Researcher: A leucine at the end of a short helix marks this site on a DUF3467 domain-containing protein from Chloroflexota.

The target sequence is: MSEAEQSVPEYYVDAVQISTGVYGVALTFGLNPPHPTGPHGTVPKDLCVLRMSLEHAKVLAMLLRAQLKEYERENGEIPLPPSLYTSLGIAREDWGF

The starting nanobody is: QVQLVESGGGLVQAGGSLRLSCAASGSDSSFNIMGWYRQAPGKERELVAAILSNGRTNYADSVKGRFTISRDNAKNTVYLQMNSLKPEDTAVYYCNFIDLGRLSKDESDYEYWGKGTPVTVSS

Modelled complex:
């Protein structure tokens, strides 16, 4: 493990909120609590916010899709429930592109 | 383990309205999809409407303009307002919950279905 990698913050995330506007995109990443704190204590813990231009966010989305499609070509489909595709209105084969 | 409890179904005349509710208990998820599917006798289960935790929605074409899905994230509860009901809307309506933070190979860890609430629209 390199010294540079140990000094860079690393996060495991299982929640994301995406906001877009004239001034760019904000990705707010968080972690759901491991234990319930009560009926109204379900707000995720925000871990970091990444902000970028609309242009950068567009390229990031294209690069992520391309990388995961290549992974699937080589390793088989990443399994997701069919109802997830249906609920999002996204075709399973093309991921809405 | 998540449990889904639907309510609000019943018998209604064509042109009437019903409001369905589904409460998810046992989940602290803040990154999830909730939705409604329906199944009429002899037909496959089909999407009615779904709503992501950030408010993004998707509707079946057959219900656009008549049905509205909404959610209360603090209560993990989804609602379906059904207006201008038609006999073709008669079905058992099922609540669906997918915990996007727990996606894995074991569907029982992240995908849940309610037992269903019957809706009958009389002509």
């Amino acid at each position: 493990m390199s010294e540079a990698e140990q000094s860079v913050p690393e996060y495991y995330v299982d929640a994301v909120q995406i906001s877009t506007g004239v001034y760019g995109v904000a990705l707010t990443f968080g972690l759901n609590p491991p234990h319930p704190t009560g009926p109204h204590g379900t707000v995720p813990k925000d871990l970091c916010v990444l902000r970028m231009s609309l242009e950068h966010a567009k390229v990031l989305a294209m690069l992520l899709r391309a990388q995961l499609k290549e992974y699937e070509r080589e390793n088989g489909e990443i399994p997701l429930p069919p109802s997830l595709y249906t609920s999002l209105g996204i075709a399973r084969e093309d991921w809405g592109f | 383990q998540v449990q889904l409890v639907e309510s609000g179904g019943g018998l209604v005349q064509a042109g009437g309205s019903l409001r369905l509710s589904c409460a998810a208990s046992g989940s602290d998820s803040s990154f999830n999809i909730m939705g409604w599917y329906r199944q009429a006798p002899g037909k496959e289960r089909e999407l009615v409407a779904a709503i992501l935790s950030n408010g993004r929605t998707n509707y079946a074409d057959s219900v656009k303009g008549r049905f509205t899905i909404s959610r209360d994230n603090a209560k993990n509860t989804v609602y379906l307002q059904m207006n201008s009901l038609k006999p073709e809307d008669t079905a058992v309506y099922y609540c669906n919950f997918i915990d996007l933070g727990r996606l894995s190979k074991d569907e029982s860890d992240y995908e849940y279905w309610g037992k269903g609430t019957p809706v009958t629209v009389s002509s």

How do they meet?

Modeller: Every structure and outcome here is computed, and none of these binders has been made or measured. With each chain numbered sequentially, that leucine is target L88. Binder I33, Y37, L47, A50, N58, I98, L100 and E111 cover its helix, from target S83 to L88. In CDR1, binder F31 rests on target strand residues A15 and V16.

Researcher: Take that as the baseline. What happens with N58S, G101L and Y110F?

Modeller: In CDR2, N58 hydrogen-bonds to the backbone of target T86 and S87 and lies against L88. In CDR3, G101 grazes target D14 and N32, and Y110 rests on target P81. The variant is a poorer predicted binder, with no reliable placement on the target. Serine may be too short for asparagine's bonds, but the swaps cannot be judged separately.

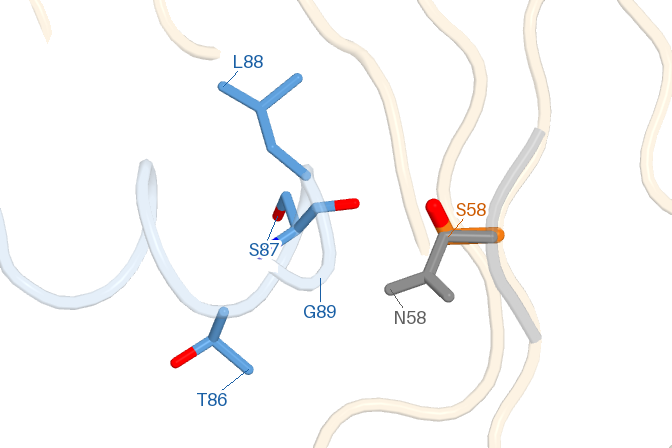
N58S is overlaid on the earlier pose beside target T86 to G89, with the old side chain gray, the new one orange and target residues blue. These views use one predicted model apiece and draw its polar contacts as dashes; a bond that most other predictions lack is treated as absent in the text.

Researcher: What about D28S, S29E and G101S?

Modeller: In CDR1, D28 sits against target P33 and T42, and S29 brushes target N32. G101 has only its light contacts. This set is computed to be favorable and becomes the baseline. E29 lies along target G38, H40 and G41, bonds to the backbone of the latter two, and pairs backbone to backbone with target T42. S101 meets target D14 and hydrogen-bonds to target N32, while S28 makes little contact. Better anchoring of the target loop probably helps.

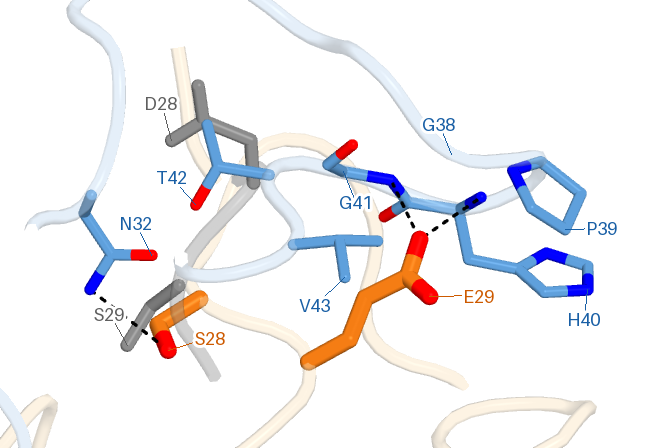
D28S and S29E are shown with target N32 and G38 to V43.

Researcher: How do E29S, S30Y and E111D fare?

Modeller: E29 holds that loop, S30 skims target Q17 and P44, and E111 in CDR3 hydrogen-bonds to target S83. Together the swaps are computed to be unfavorable. D111 keeps the bond and adds target P81, but S29 has no stable contact, Y30 only grazes target Q17, and binder F31 leaves target A15. Releasing the loop is a plausible cost.

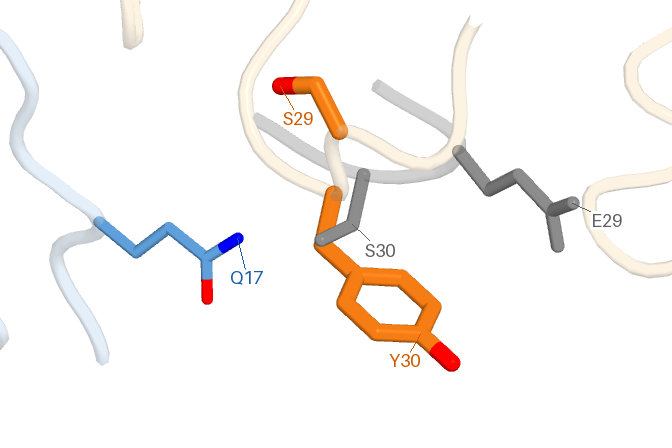
E29S and S30Y appear with target Q17, the old binder overlaid on the new pose.

Researcher: And E29Y, F31S and N58Q?

Modeller: Besides E29 on the loop, this changes F31, which covers target D14, A15 and V16, and N58, bonded to the target helix backbone. The result is a far poorer predicted binder. No dependable pose emerges, perhaps because separate anchors on the loop, strand and helix are disturbed at once.

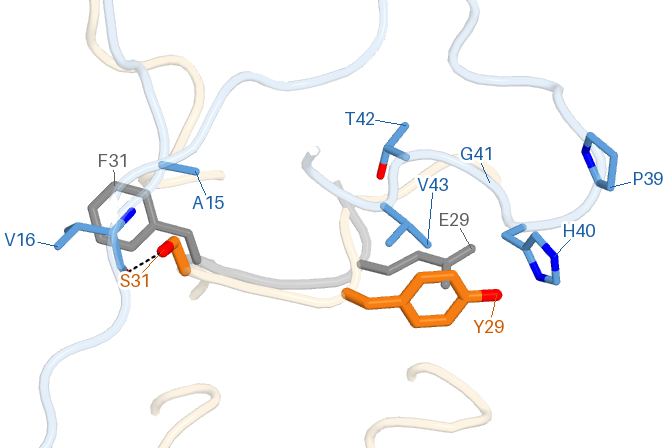
E29Y and F31S are shown with target A15, V16 and P39 to V43.

Researcher: What do S28D and F31T do?

Modeller: S28 lightly touches target N32, T42 and P44, while F31 lays its ring on the strand. The pair is computed to be unfavorable, and its placement is uncertain. Threonine probably cannot cover the surface that phenylalanine does, though the added charge at binder position 28 could also matter.

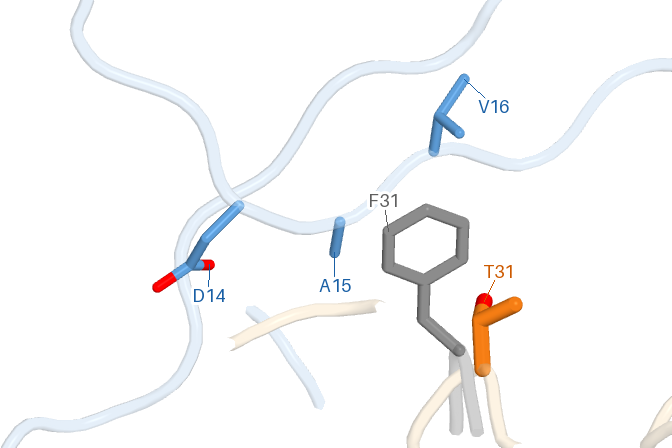
F31T is shown beside target D14, A15 and V16.

Researcher: Suppose the swaps are L52P, N96S and L103P.

Modeller: L52 in CDR2 leans on target L88. In CDR3, N96 just reaches target S83 and S87, and L103 meets target L80. This variant is computed to be strongly unfavorable, with no trustworthy pose. Proline restricts the backbone and removes its amide hydrogen, so the loops may lose their shape along with their leucine contacts.

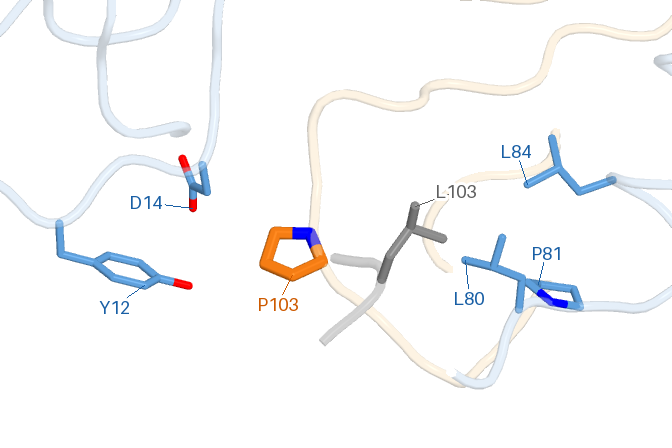
L103P is shown among target Y12, D14, L80, P81 and L84.

Researcher: Where do G26R, I33L and S101G lead?

Modeller: In CDR1, G26 pairs with the backbone of target H40, and I33 sits on target L88. S101 contacts target D14 and bonds to target N32. The swaps give a poorer predicted binder that cannot be placed with confidence. Possible causes include the lost serine hydroxyl, altered branching against the helix, and less backbone freedom without glycine at binder position 26.

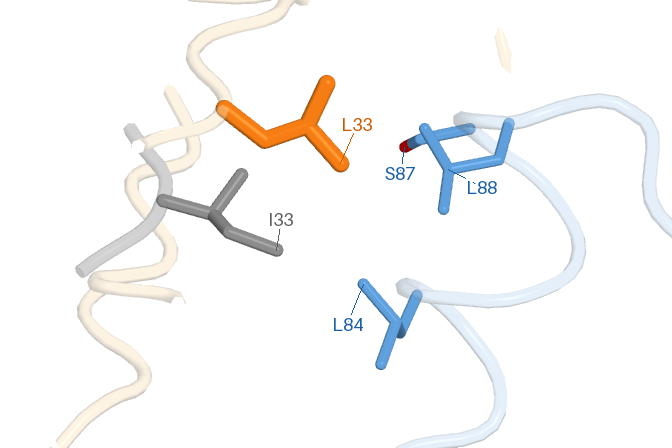
I33L is shown with target L84, S87 and L88.

Researcher: How about S27R, R56P and I98V?

Modeller: S27 in CDR1 shares a backbone hydrogen bond with target T42, R56 in CDR2 grazes target L88, and I98 in CDR3 fits against target S83 and L84. This is a much poorer predicted binder. With the pose unresolved, I can only suggest that valine underfills the helix contact, proline distorts CDR2, or arginine crowds the target loop.

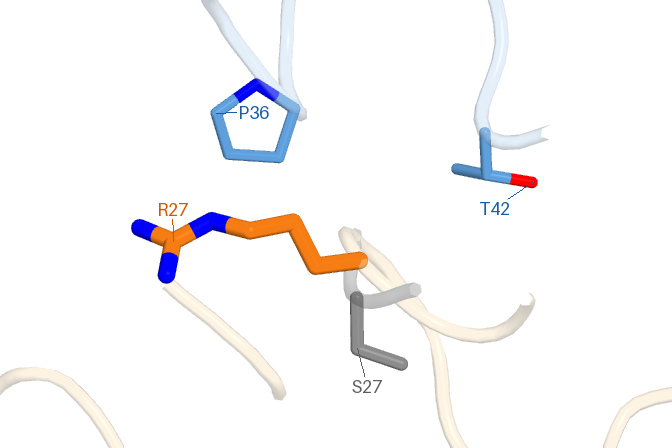
S27R is shown with target P36 and T42.

Researcher: And S28H, L52A and N58T?

Modeller: S28 skims the target loop, L52 rests on target L88, and N58 bonds to the backbone of target T86 and S87. The combination is computed to be very unfavorable, again without a clear pose. Serine, glutamine and threonine at binder position 58 have all accompanied losses, which suggests that asparagine's reach matters, although it never changes alone.

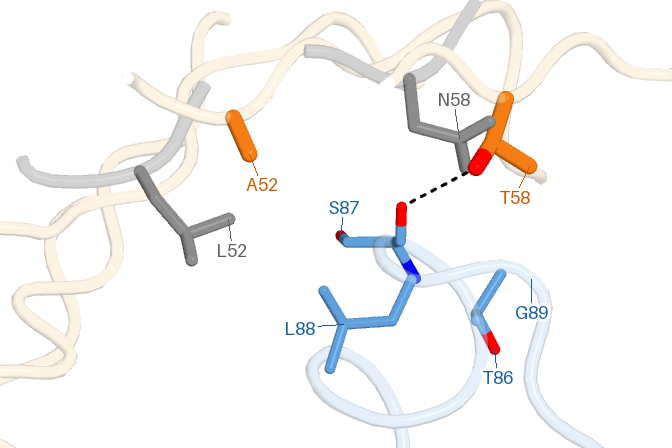
N58T and L52A are shown beside target T86 to G89.

Researcher: What follows from Y110E and E111D?

Modeller: Y110 lies on target P81, and E111 hydrogen-bonds to target S83. The variant is a better predicted binder, so both swaps join the baseline. E110 hardly touches target P81, but D111 now sits against it while keeping the bond to target S83. The shorter acid may fit the start of the helix more snugly. Still, E111D also appears in an earlier losing variant, so it guarantees no gain.

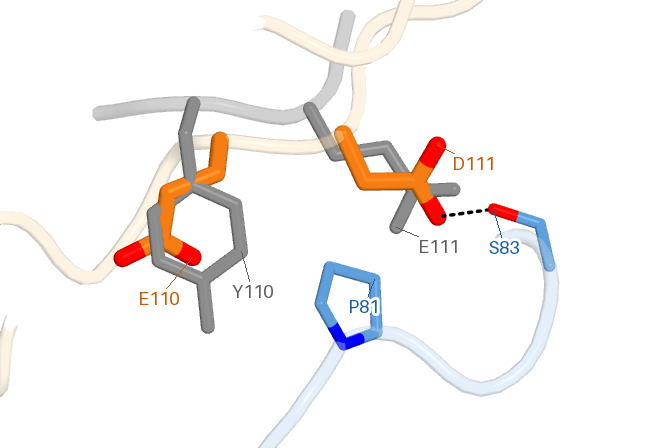
E111D and Y110E are shown with target P81 and S83.

Researcher: How do L52T, N54S and E110Y compare?

Modeller: L52 contacts target L88, its CDR2 neighbor N54 has no stable partner, and E110 brushes target P81. These swaps are computed to be strongly unfavorable. T52 scarcely reaches target L88, and S54 stays unengaged. Binder Y110 and E107 settle against target P81, while binder L103 loses it. Thinner cover on the helix and a rearranged CDR3 could both contribute.

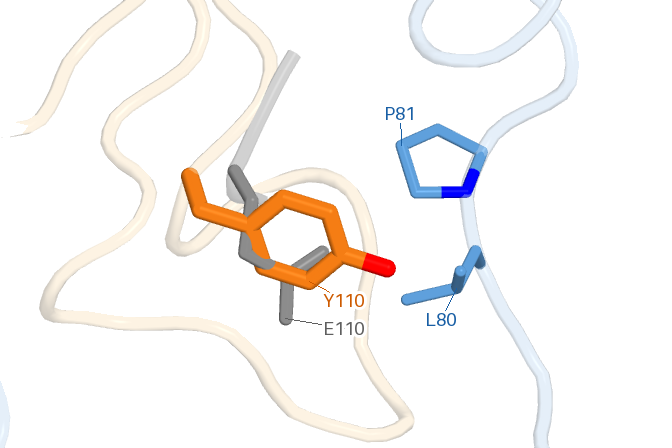
E110Y is shown beside target L80 and P81.

Researcher: What about S28D, E29S and S53D?

Modeller: In this baseline S28 hydrogen-bonds to target N32, E29 holds the target loop, and S53 in CDR2 has no steady contact. A poorer predicted binder results. D28 and S29 only skim the loop, and D53 grazes target Q17. Backbone bonds also vanish from binder G26 and A74 to target H40, and from binder S27 to target T42. The old side chains may help align the surrounding backbone.

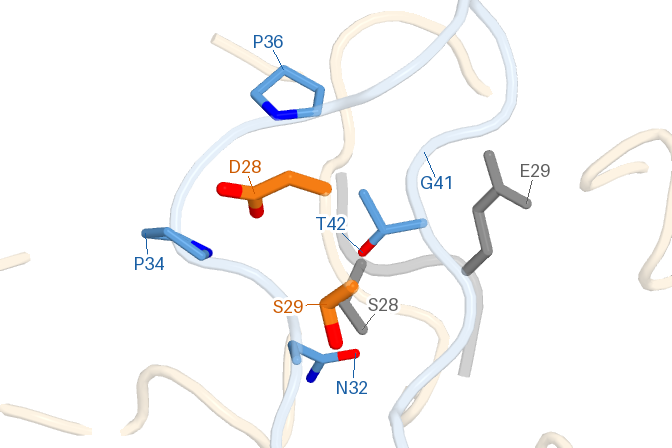
E29S and S28D appear with target N32, P34, P36, G41 and T42, the old binder overlaid on the new pose.

Researcher: And S28D and E29S with S101G?

Modeller: That restores three starting residues, replacing S28 and E29 on the loop and S101, which touches target D14 and bonds to target N32. It is a far poorer predicted binder. D28 rests on target G41 and T42, but S29 and G101 make only faint contact, and the same backbone bonds disappear. The larger drop hints that S101 is useful, although the two variants also differ at binder position 53.

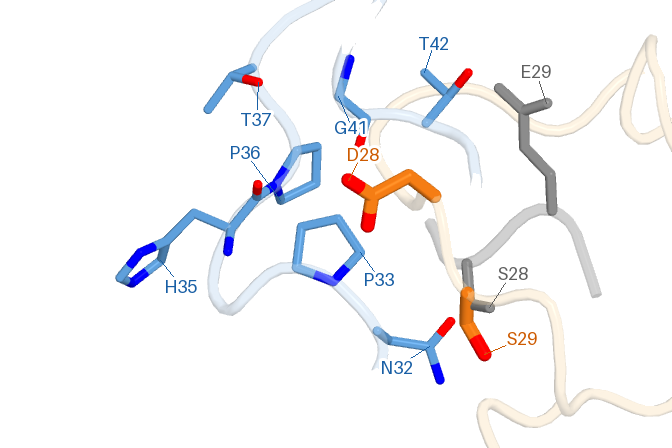
S28D and E29S are shown with target loop residues including N32, G41 and T42.

Researcher: What happens with L52T, N54S and R56Y?

Modeller: Of these CDR2 residues, only L52 has a steady contact, with target L88. The set is computed to be favorable and is carried forward. Y56 lies against target L88 and hydrogen-bonds to its backbone as T52 recedes. S54 bonds to the backbone of target I18, and the backbone of binder S53 bonds to target Q17, though E29 loses its bonds to target H40 and G41. Since L52T and N54S fare badly alongside E110Y, the difference may come from Y56 taking over the leucine contact, from keeping E110, or both.

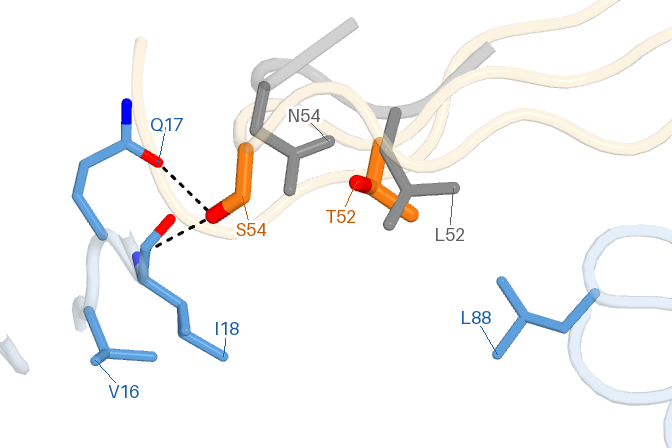
N54S and L52T are shown with target V16, Q17, I18 and L88.

Researcher: How do G26D and I33T fare?

Modeller: G26 pairs with the backbone of target H40, and I33 presses on target L88. Changing both is computed to be highly unfavorable and leaves no convincing pose. Threonine offers the leucine less nonpolar surface, and aspartate may not suit glycine's backbone shape. The earlier variant at these positions also changes both, so their roles remain entangled.

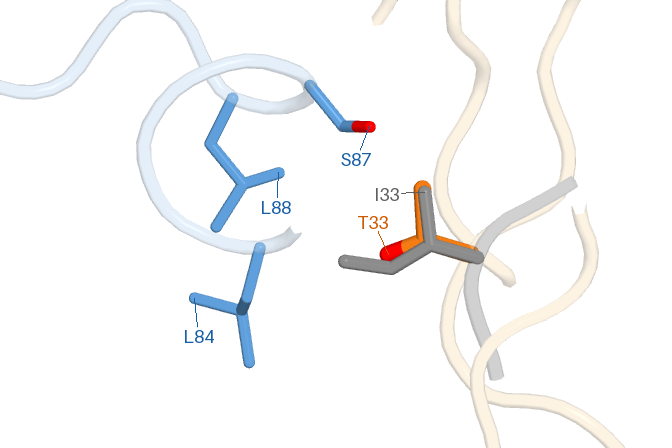
I33T is overlaid on the earlier pose beside target L84, S87 and L88.

Researcher: And S28A, A50V and L103I?

Modeller: S28 bonds to target N32, A50 in CDR2 sits against target S87, and L103 covers target L80 and P81. The variant is a much poorer predicted binder, and there is no reliable pose to explain why. Alanine lacks the bonding hydroxyl, while valine and isoleucine branch near the backbone and may crowd close-fitting spots.

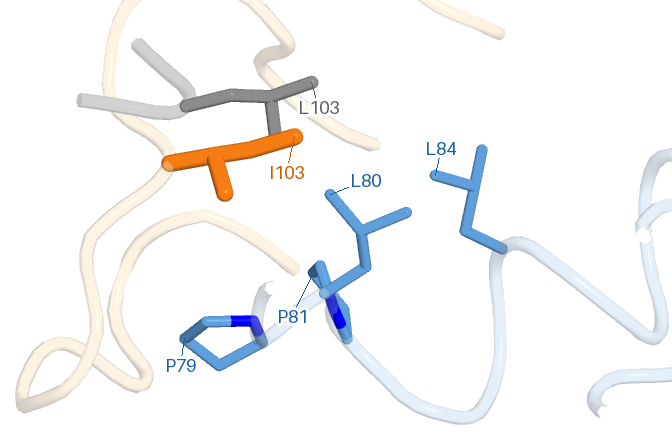
L103I is shown with target P79, L80, P81 and L84.

Researcher: Which design is best overall?

Modeller: The one carrying D28S, S29E, L52T, N54S, R56Y, G101S, Y110E and E111D. It is a far better predicted binder than the start, with moderate confidence in its modelled interface.

Its sequence is: QVQLVESGGGLVQAGGSLRLSCAASGSSESFNIMGWYRQAPGKERELVAAITSSGYTNYADSVKGRFTISRDNAKNTVYLQMNSLKPEDTAVYYCNFIDLSRLSKDESDEDYWGKGTPVTVSS

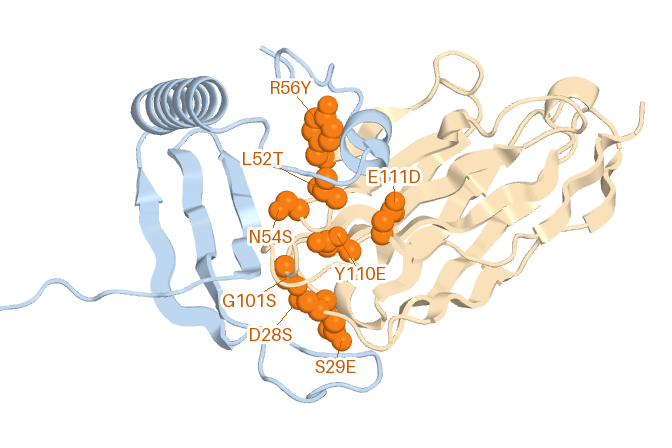
The whole complex shows the target in pale blue and the binder in pale orange, with side chains changed from the start as orange spheres.

Researcher: So what does this target want from a binder?

Modeller: Swaps always come in groups here, so preferences at single positions are inferences. Along target L80 to L88, the predictions favor nonpolar cover from binder I33, L47, I98, L100 and L103, a small A50 and an aromatic Y56. Binder Y37, N58 and D111 supply hydrogen bonds there, with D111 doing best alongside E110.

On the target strand, they favor the ring of binder F31 over target A15 and V16, with small polar residues at binder positions 53, 54 and 101. On the target loop, they favor backbone pairing with H40 and T42 through binder G26, S27 and E29, plus a bond from binder S28 to target N32.

They disfavor combinations that put prolines in CDR2 or CDR3, shrink binder F31, or replace binder G26, E29, I33 or N58. Even chemically mild swaps against the helix deserve caution.